# Fitting an antibody to a bacterial acyl-CoA-binding protein

How can one binding surface accommodate oily side chains and also satisfy the polar groups scattered among them? That is the problem posed by this site on acyl-CoA-binding protein from Neisseriales. Its helices present I27, L30 and M54 alongside R57 and N61, while a loop sets V51 and M52 near E47 and S50. All structures and binding effects here, however plausible, are computed and have not been measured.

Target sequence: MSELEQQFIEMVEAVKNATINFQPNNIEKLKLYAFYKQATIGDIQGECPSVMNMVERAKWNAWNAIKGWSKEKAMQAYIDILKDK

Starting antibody Fv: VH: EVQLQESGPSLVKPSQTLSLTCSVTGDSIEKGFWSWIRKFPGNKLEYMGYIDPIGITDYHPSLKSRISITRDTSKNQYYLQLNSVTTEDTATYYCARLGSGYWGQGTSVTVSS VL: DIVLTQSPATLSVTPGDSVSLSCRASQSVSNALHWYQQKSHESPRLLIKYISERLSGIPSRFSGSGSGTDFTLSINSVETEDFGMYFCQQDRKDPLTFGGGTKLEIK

Predicted starting complex, target first:
């Protein structure tokens, strides 16, 4: 396990368990979602949801926008957004 | 209640850039999908594009080389730029929040020498 | 692009008639097919989302049906306020597209 992977896992757990002082706005929530999915799964899979389901469409758009990013790039972006709070 | 209002010129010369503003009240443009749609003479509607909550844009492929949709969240406004217009761009332009039925009243734009 | 073909282009009727408006997609849009009404000098109004789900305040004389590629908007007993343009719209795949519209006019 790389240093980057270990740092990413630790930050994900910290966010999940609320052990850091971080209050994300809606934009930050969507970015974290997309970085997490790209880091753990890779490129987006599945069909684009209707805009009538705005939350799911926004999540899909955010992940689709980083299609082609390496898992490592997504891990670093996840970590960086939390450091820039 | 969300309200949208278009503003901009009613007459633009061929080869110039059409610039329109949509002013939004009643909700933040950081929430939702904010679009431009136009209606041609003859009652045909064309979806032009949108900007989403994090600023990601999507454009109709036929317009992609000359369209830009941007926003200013501090003013709660979003914008259309359409470059290199021709008389075929004469239409009524609407701003609209997708998925919600909130549309502006529309603004008539004529492209003519 | 997903092309939506609406027919007929114009439908002339007398108030009280029942009508069906057709929308056919060039490929499946699953349930992501929606209907708009636009009356003269007004902005379009969303009538029905997801094929058949009427929005609040839309009269029950409007109903939608279909699946996949073939969709119908039905108006039972047309009222004078119903005349205008009707558009189908899909958002299954970008770019979002509208049908060419059906004009419902008085005979």
């Amino acid at each position: 396990m790389s240093e980057l992977e270990q740092q990413f896992i630790e930050m994900v757990e910290a966010v999940k368990n609320a052990t850091i002082n971080f209050q994300p706005n809606n934009i930050e929530k969507l970015k974290l979602y997309a970085f997490y999915k790209q880091a753990t799964i890779g490129d987006i899979q599945g069909e684009c949801p209707s805009v009538m389901n705005m939350v799911e469409r926004a999540k899909w758009n955010a992940w689709n926008a980083i299609k082609g990013w390496s898992k490592e790039k997504a891990m670093q972006a996840y970590i960086d957004i939390l450091k820039d709070k | 209640e969300v309200q949208l209002q278009e503003s901009g010129p009613s007459l633009v010369k061929p080869s110039q850039t059409l610039s329109l503003t949509c002013s939004v009240t009643g909700d933040s443009i950081e929430k939702g999908f904010w679009s431009w749609i136009r209606k041609f003479p003859g009652n045909k509607l064309e979806y032009m594009g949108y900007i989403d909550p994090i600023g990601i844009t999507d454009y109709h492929p036929s317009l992609k080389s000359r369209i830009s949709i941007t926003r200013d969240t501090s003013k709660n406004q979003y914008y259309l730029q359409l470059n290199s217009v021709t008389t075929e761009d004469t239409a009524t332009y609407y701003c609209a929040r997708l998925g919600s039925g909130y549309w502006g009243q529309g603004t008539s734009v004529t492209v003519s020498s | 692009d997903i092309v939506l073909t609406q027919s007929p282009a114009t439908l002339s009727v007398t108030p009280g008639d029942s009508v069906s408006l057709s929308c056919r997609a060039s490929q499946s849009v699953s349930n992501a097919l929606h209907w708009y009404q636009q009356k003269s000098h007004e902005s379009p109004r969303l009538l029905i989302k997801y094929i058949s789900e009427r929005l609040s305040g839309i009269p029950s004389r409007f109903s939608g049906s279909g699946s996949g590629t073939d969709f119908t908007l039905s108006i039972n007993s047309v009222e004078t306020e119903d005349f205008g343009m009707y558009f189908c719209q899909q958002d299954r795949k970008d770019p979002l597209t509208f049908g060419g519209g059906t004009k419902l006019e008085i005979k």

Antibody residues carry H: for the heavy chain or L: for the light chain, and target residues have no prefix. Numbering runs sequentially along each chain. Each candidate is built from, and compared with, the best design so far, called the working design.

## L:D94→T

Does the L:D94→T variant hold on to the target more tightly?

Prediction: Seemingly not; its grip stays similar. In CDR-L3, aspartate forms a salt bridge with R57, whereas neutral threonine only grazes it. The bridge may add little, perhaps because pairing charges means stripping water from both. The working design keeps L:D94.

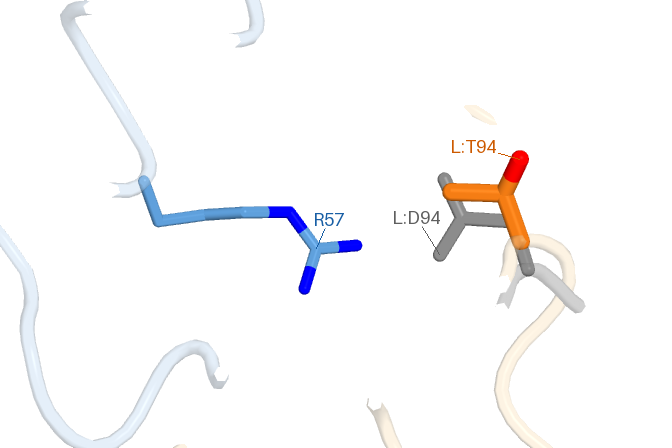
L:D94→T beside R57, with the old side chain gray, the new one orange and target residues blue. In every panel, a dashed line is a polar contact in that particular model; a bond that most other predictions lack is treated as absent in the text.

## H:K31→Q

Would H:K31→Q hurt how this binder sticks to the target?

Prediction: No, likely no real effect. Lysine and glutamine both merely brush N26 from CDR-H1, so the positive charge seems to contribute little. The substitution is not kept.

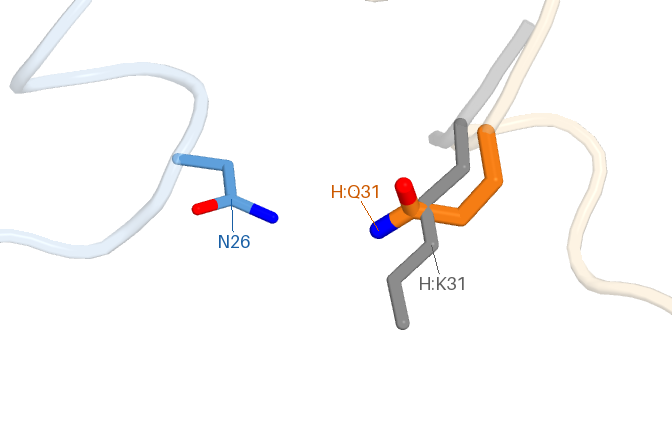
H:K31→Q near N26.

## H:I54→T

Briefly: H:I54→T and binding?

Prediction: Essentially no effect. This CDR-H2 isoleucine rests against I27, L30 and A62. The smaller, more polar threonine loses A62 but keeps I27 and L30, which apparently suffices. Isoleucine stays.

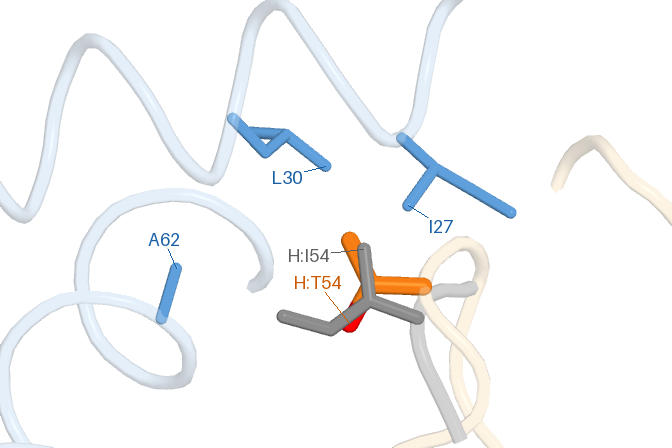
H:I54→T with I27, L30 and A62.

## H:K31→F

Does the H:K31→F variant grip the target more tightly?

Prediction: Seemingly yes. Where lysine only skims N26, phenylalanine lies against N26, M54 and V55, and H:P53 gains contact with L30. A broad nonpolar ring probably covers this partly oily patch in a way that neither lysine nor glutamine does. H:F31 joins the working design.

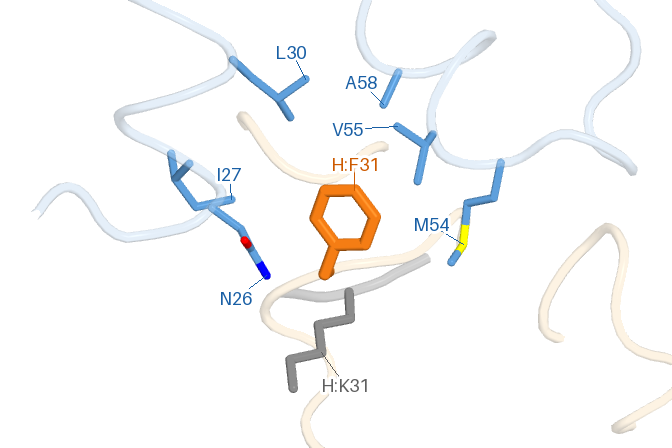
H:K31→F among N26, I27, L30, M54, V55 and A58.

## H:D52→K and L:D91→N

Would H:D52→K together with L:D91→N hurt binding?

Prediction: Yes, it is expected to hurt badly. In the working design, H:D52 of CDR-H2 hydrogen-bonds to N61. L:D91 of CDR-L3 nestles against S50 and V51, hydrogen-bonding to S50 and the V51 backbone.

The variant cannot be placed reliably on the target, so its contacts are unknown. Reversing one charge and removing the other could disrupt these polar links, but neither substitution can be blamed individually. Both are dropped.

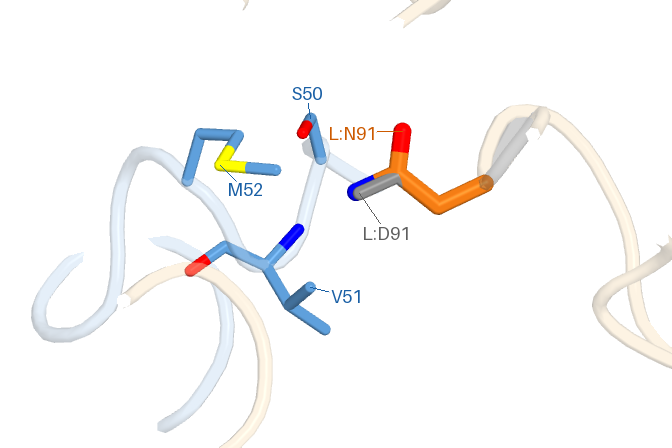
L:D91→N near S50, V51 and M52, with the variant laid onto the earlier design's pose.

## L:D91→E

Briefly: L:D91→E and binding?

Prediction: Impairs it severely. Glutamate keeps the charge but is one carbon longer. It touches V51 and M52 and makes a backbone hydrogen bond with S50, but the bond to the V51 backbone disappears. Contacts also vanish between L:L46 and M52, L:Y50 and S50, and H:P53 and L30. The target's loop seems to need aspartate's exact reach, and L:D91 remains.

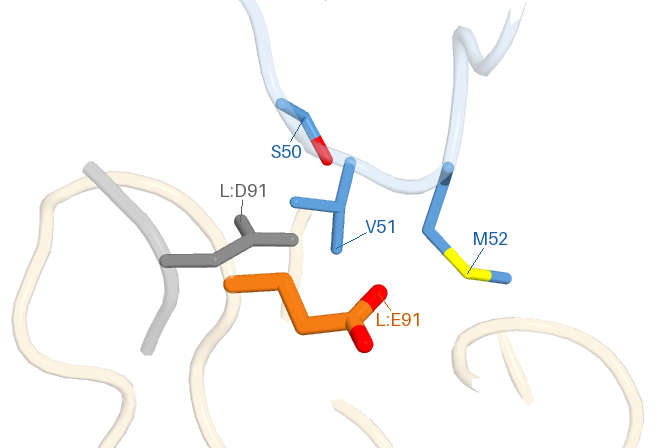
L:D91→E beside S50, V51 and M52.

## H:G32→M

Does the H:G32→M variant hold the target more firmly?

Prediction: Seemingly not; its grip loosens. Glycine in CDR-H1 hardly reaches M54. Methionine does settle against it, but H:P53 loses L30. Adding a side chain may disturb a loop shape that glycine permits, outweighing the new contact. Glycine stays.

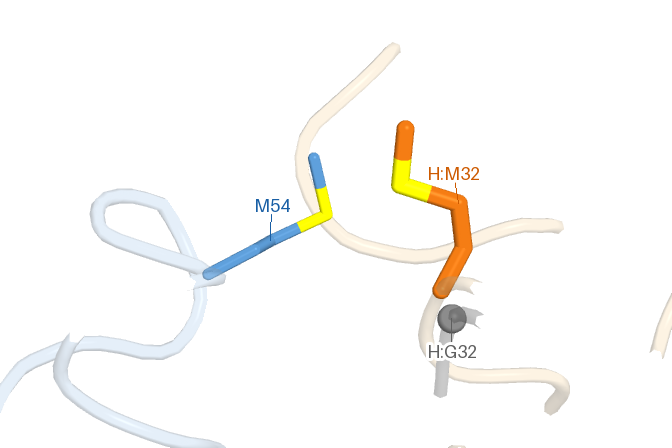
H:G32→M next to M54.

## H:S100→P and L:L96→V

Would H:S100→P plus L:L96→V hurt how the binder sticks?

Prediction: No, it should help, actually. In CDR-H3, serine has no lasting contact with the target, while proline meets M52. In CDR-L3, neither leucine nor valine engages the target consistently. Proline's nonpolar ring may suit methionine and stiffen its own loop, but valine could help indirectly, so the credit belongs to the pair. Both enter the working design.

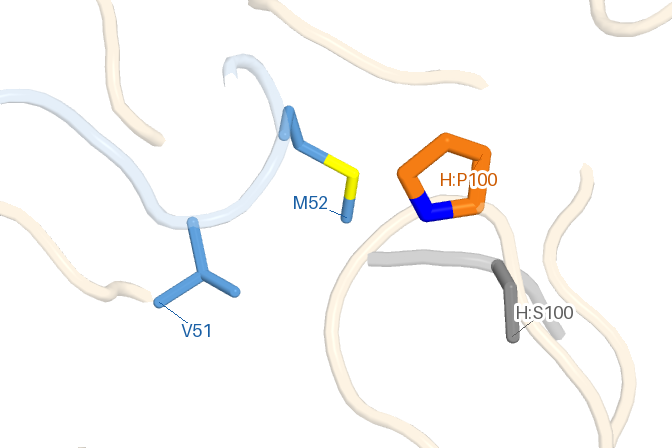
H:S100→P near V51 and M52.

## H:P53→Y

Briefly: H:P53→Y and binding?

Prediction: Impairs it greatly. Tyrosine retains this CDR-H2 proline's contacts with L30 and A58, but H:F31 loses V55 and A58, and H:I54 loses K31. The larger ring probably pushes its neighbours out of position, or the loop misses proline's rigidity. H:P53 is retained.

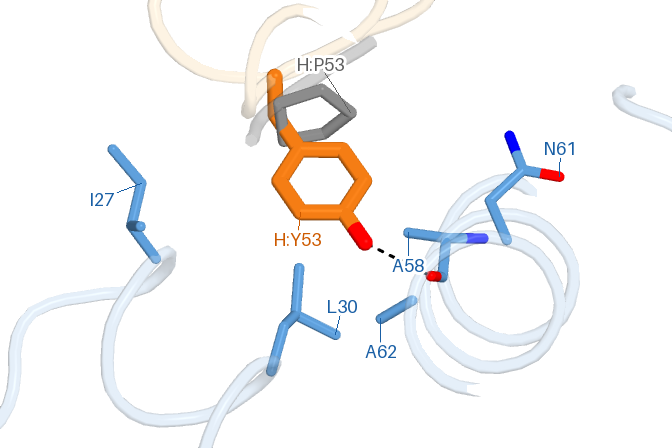
H:P53→Y among I27, L30, A58, N61 and A62.

## H:I54→L

Does the H:I54→L variant cling more tightly?

Prediction: Seemingly yes. By now isoleucine touches I27, L30, K31 and A62, and leucine keeps all but I27. The contacts alone do not explain the gain. Leucine branches farther from the backbone than isoleucine or threonine, which may let it fit these helices more comfortably. H:L54 is carried forward.

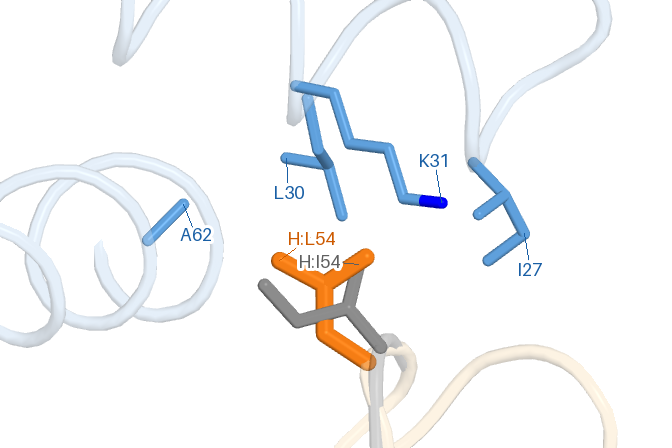
H:I54→L with I27, L30, K31 and A62.

## H:G32→I

Would H:G32→I hurt the binder's hold?

Prediction: Yes, it is predicted to hurt a great deal. Like glycine, isoleucine scarcely meets M54, but the surrounding interface shifts. H:Y50 leans on R57, H:D58 forms a salt bridge with it, and H:L54 reaches I27. Meanwhile H:F33 loses V51, H:R97 loses M54 and H:P100 loses M52. As with methionine, bulk here probably distorts the loop, and glycine stays.

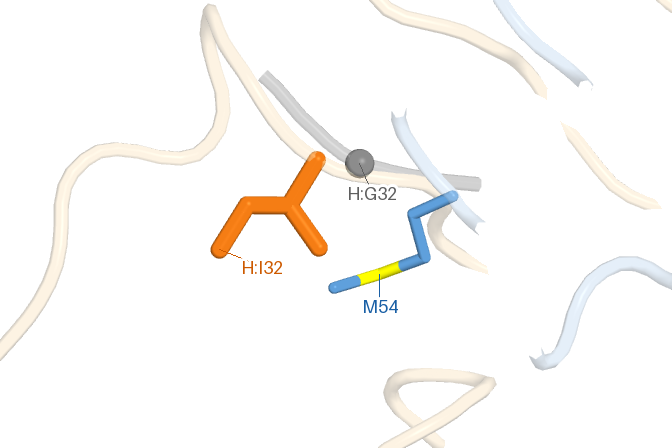
H:G32→I next to M54.

## H:P53→F and L:D94→L

Briefly: H:P53→F with L:D94→L, and binding?

Prediction: The pair impairs it sharply. Phenylalanine keeps proline's contacts with L30 and A58, while leucine trades the R57 salt bridge for a glancing touch. H:Y50 gains nonpolar contact with R57 and H:L54 with I27, but H:F31 loses V55 and H:R97 loses M54. The earlier tyrosine and threonine results cast suspicion on position H:53, though this candidate cannot separate the substitutions. Neither is kept.

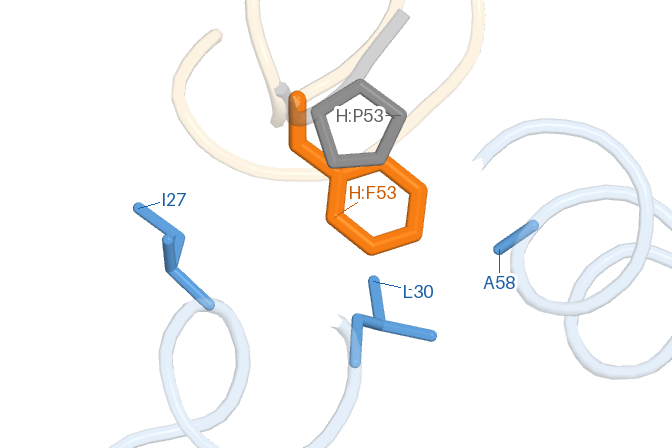
H:P53→F with I27, L30 and A58.

## H:P53→F

Does H:P53→F alone give a tighter hold?

Prediction: Seemingly not; the grip loosens greatly. Phenylalanine adds M54 to proline's partners, L30 and A58, and H:L54 gains I27. Yet H:F31 again loses V55, and H:R97 loses M54. This substitution is thus enough for a large predicted loss even with L:D94 intact. Proline stays.

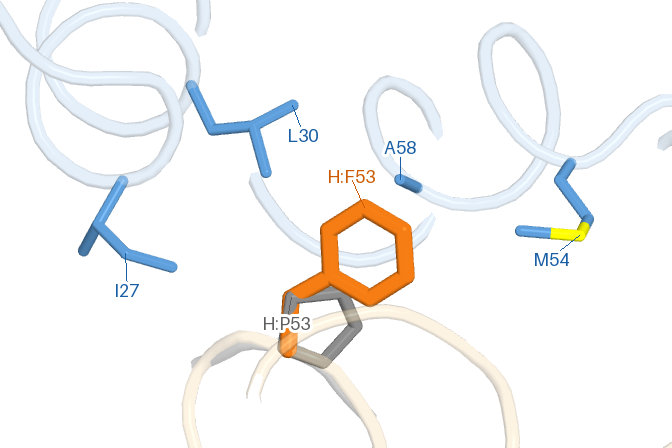
H:P53→F among I27, L30, M54 and A58.

## H:P53→R

Would H:P53→R hurt how the binder sticks?

Prediction: Yes, it should hurt severely. Arginine keeps L30 but gives up A58, while H:F31 loses V55 and H:P100 loses M52. Aromatic and charged replacements alike separate H:F31 from V55, suggesting that proline's compactness or backbone constraint is what matters. The working design is unchanged.

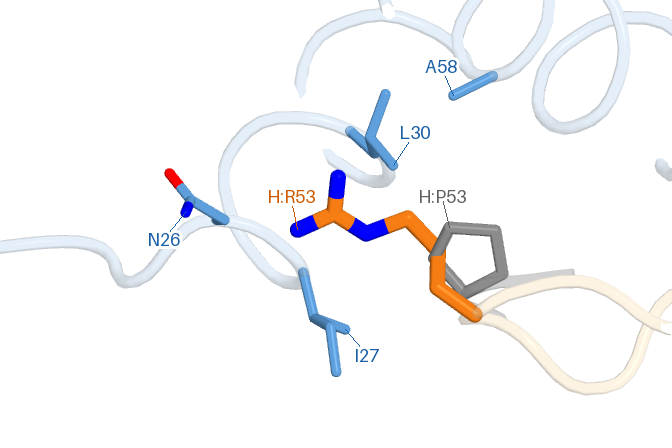
H:P53→R near N26, I27, L30 and A58.

## H:I29→D

Briefly: H:I29→D and binding?

Prediction: Improves it. This CDR-H1 isoleucine has no regular target partner, whereas aspartate makes a backbone hydrogen bond with N26. Elsewhere, H:Y47 and H:Y50 gain V51, and H:Y50 settles against R57. H:F33 and H:P53 lose A58, and H:L98 loses V51. Such scattered changes suggest that the binder reseats itself, so the gain may not come from the new bond alone. H:D29 is kept.

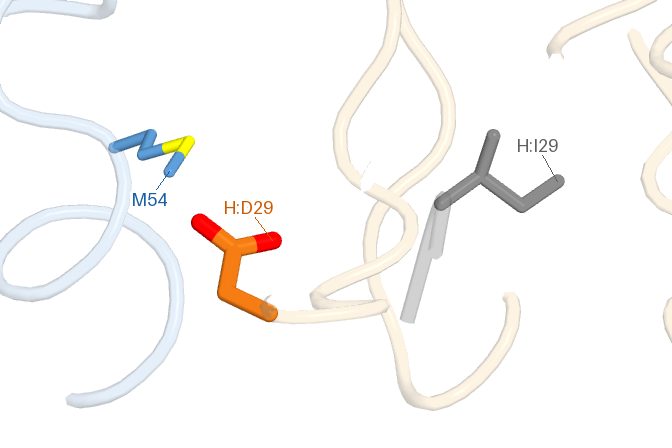
H:I29→D with M54 shown, the old binder laid onto the new pose.

## The resulting design

The best design overall combines H:I29→D, H:K31→F, H:I54→L, H:S100→P and L:L96→V. It is predicted to bind far better than the starting antibody, and its interface is modelled with confidence.

Final sequence: VH: EVQLQESGPSLVKPSQTLSLTCSVTGDSDEFGFWSWIRKFPGNKLEYMGYIDPLGITDYHPSLKSRISITRDTSKNQYYLQLNSVTTEDTATYYCARLGPGYWGQGTSVTVSS VL: DIVLTQSPATLSVTPGDSVSLSCRASQSVSNALHWYQQKSHESPRLLIKYISERLSGIPSRFSGSGSGTDFTLSINSVETEDFGMYFCQQDRKDPVTFGGGTKLEIK

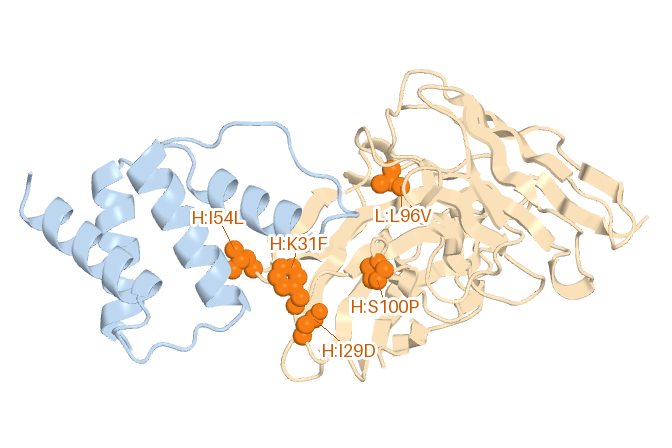
The whole final complex, with the target pale blue, the binder pale orange and side chains that differ from the start as orange spheres.

## What this target wants

The predictions favor well-fitted nonpolar side chains over the helices: an aromatic ring at H:31 against M54 and V55, and leucine at H:54 against L30, K31 and A62. H:F33 and H:Y50 cover V51 and R57, while H:L98 and L:H34 meet M52. H:P100 and L:V96 are favored as a pair, though neither is among the final model's direct contacts.

Polar partners complete the modelled interface: short, acidic L:D91 at S50, H:D52 and H:Y50 at N61, and backbone hydrogen bonds linking H:D29 and H:E30 with N26. Salt bridges join L:R92 to E47, and H:D58 and L:D94 to R57, though the L:D94 bridge appears dispensable.

The predictions argue against lengthening L:D91, changing H:D52 to lysine and L:D91 to asparagine together, or putting bulky side chains in place of H:G32 or H:P53. A new contact appears to be worthwhile only when the rest of the interface still fits.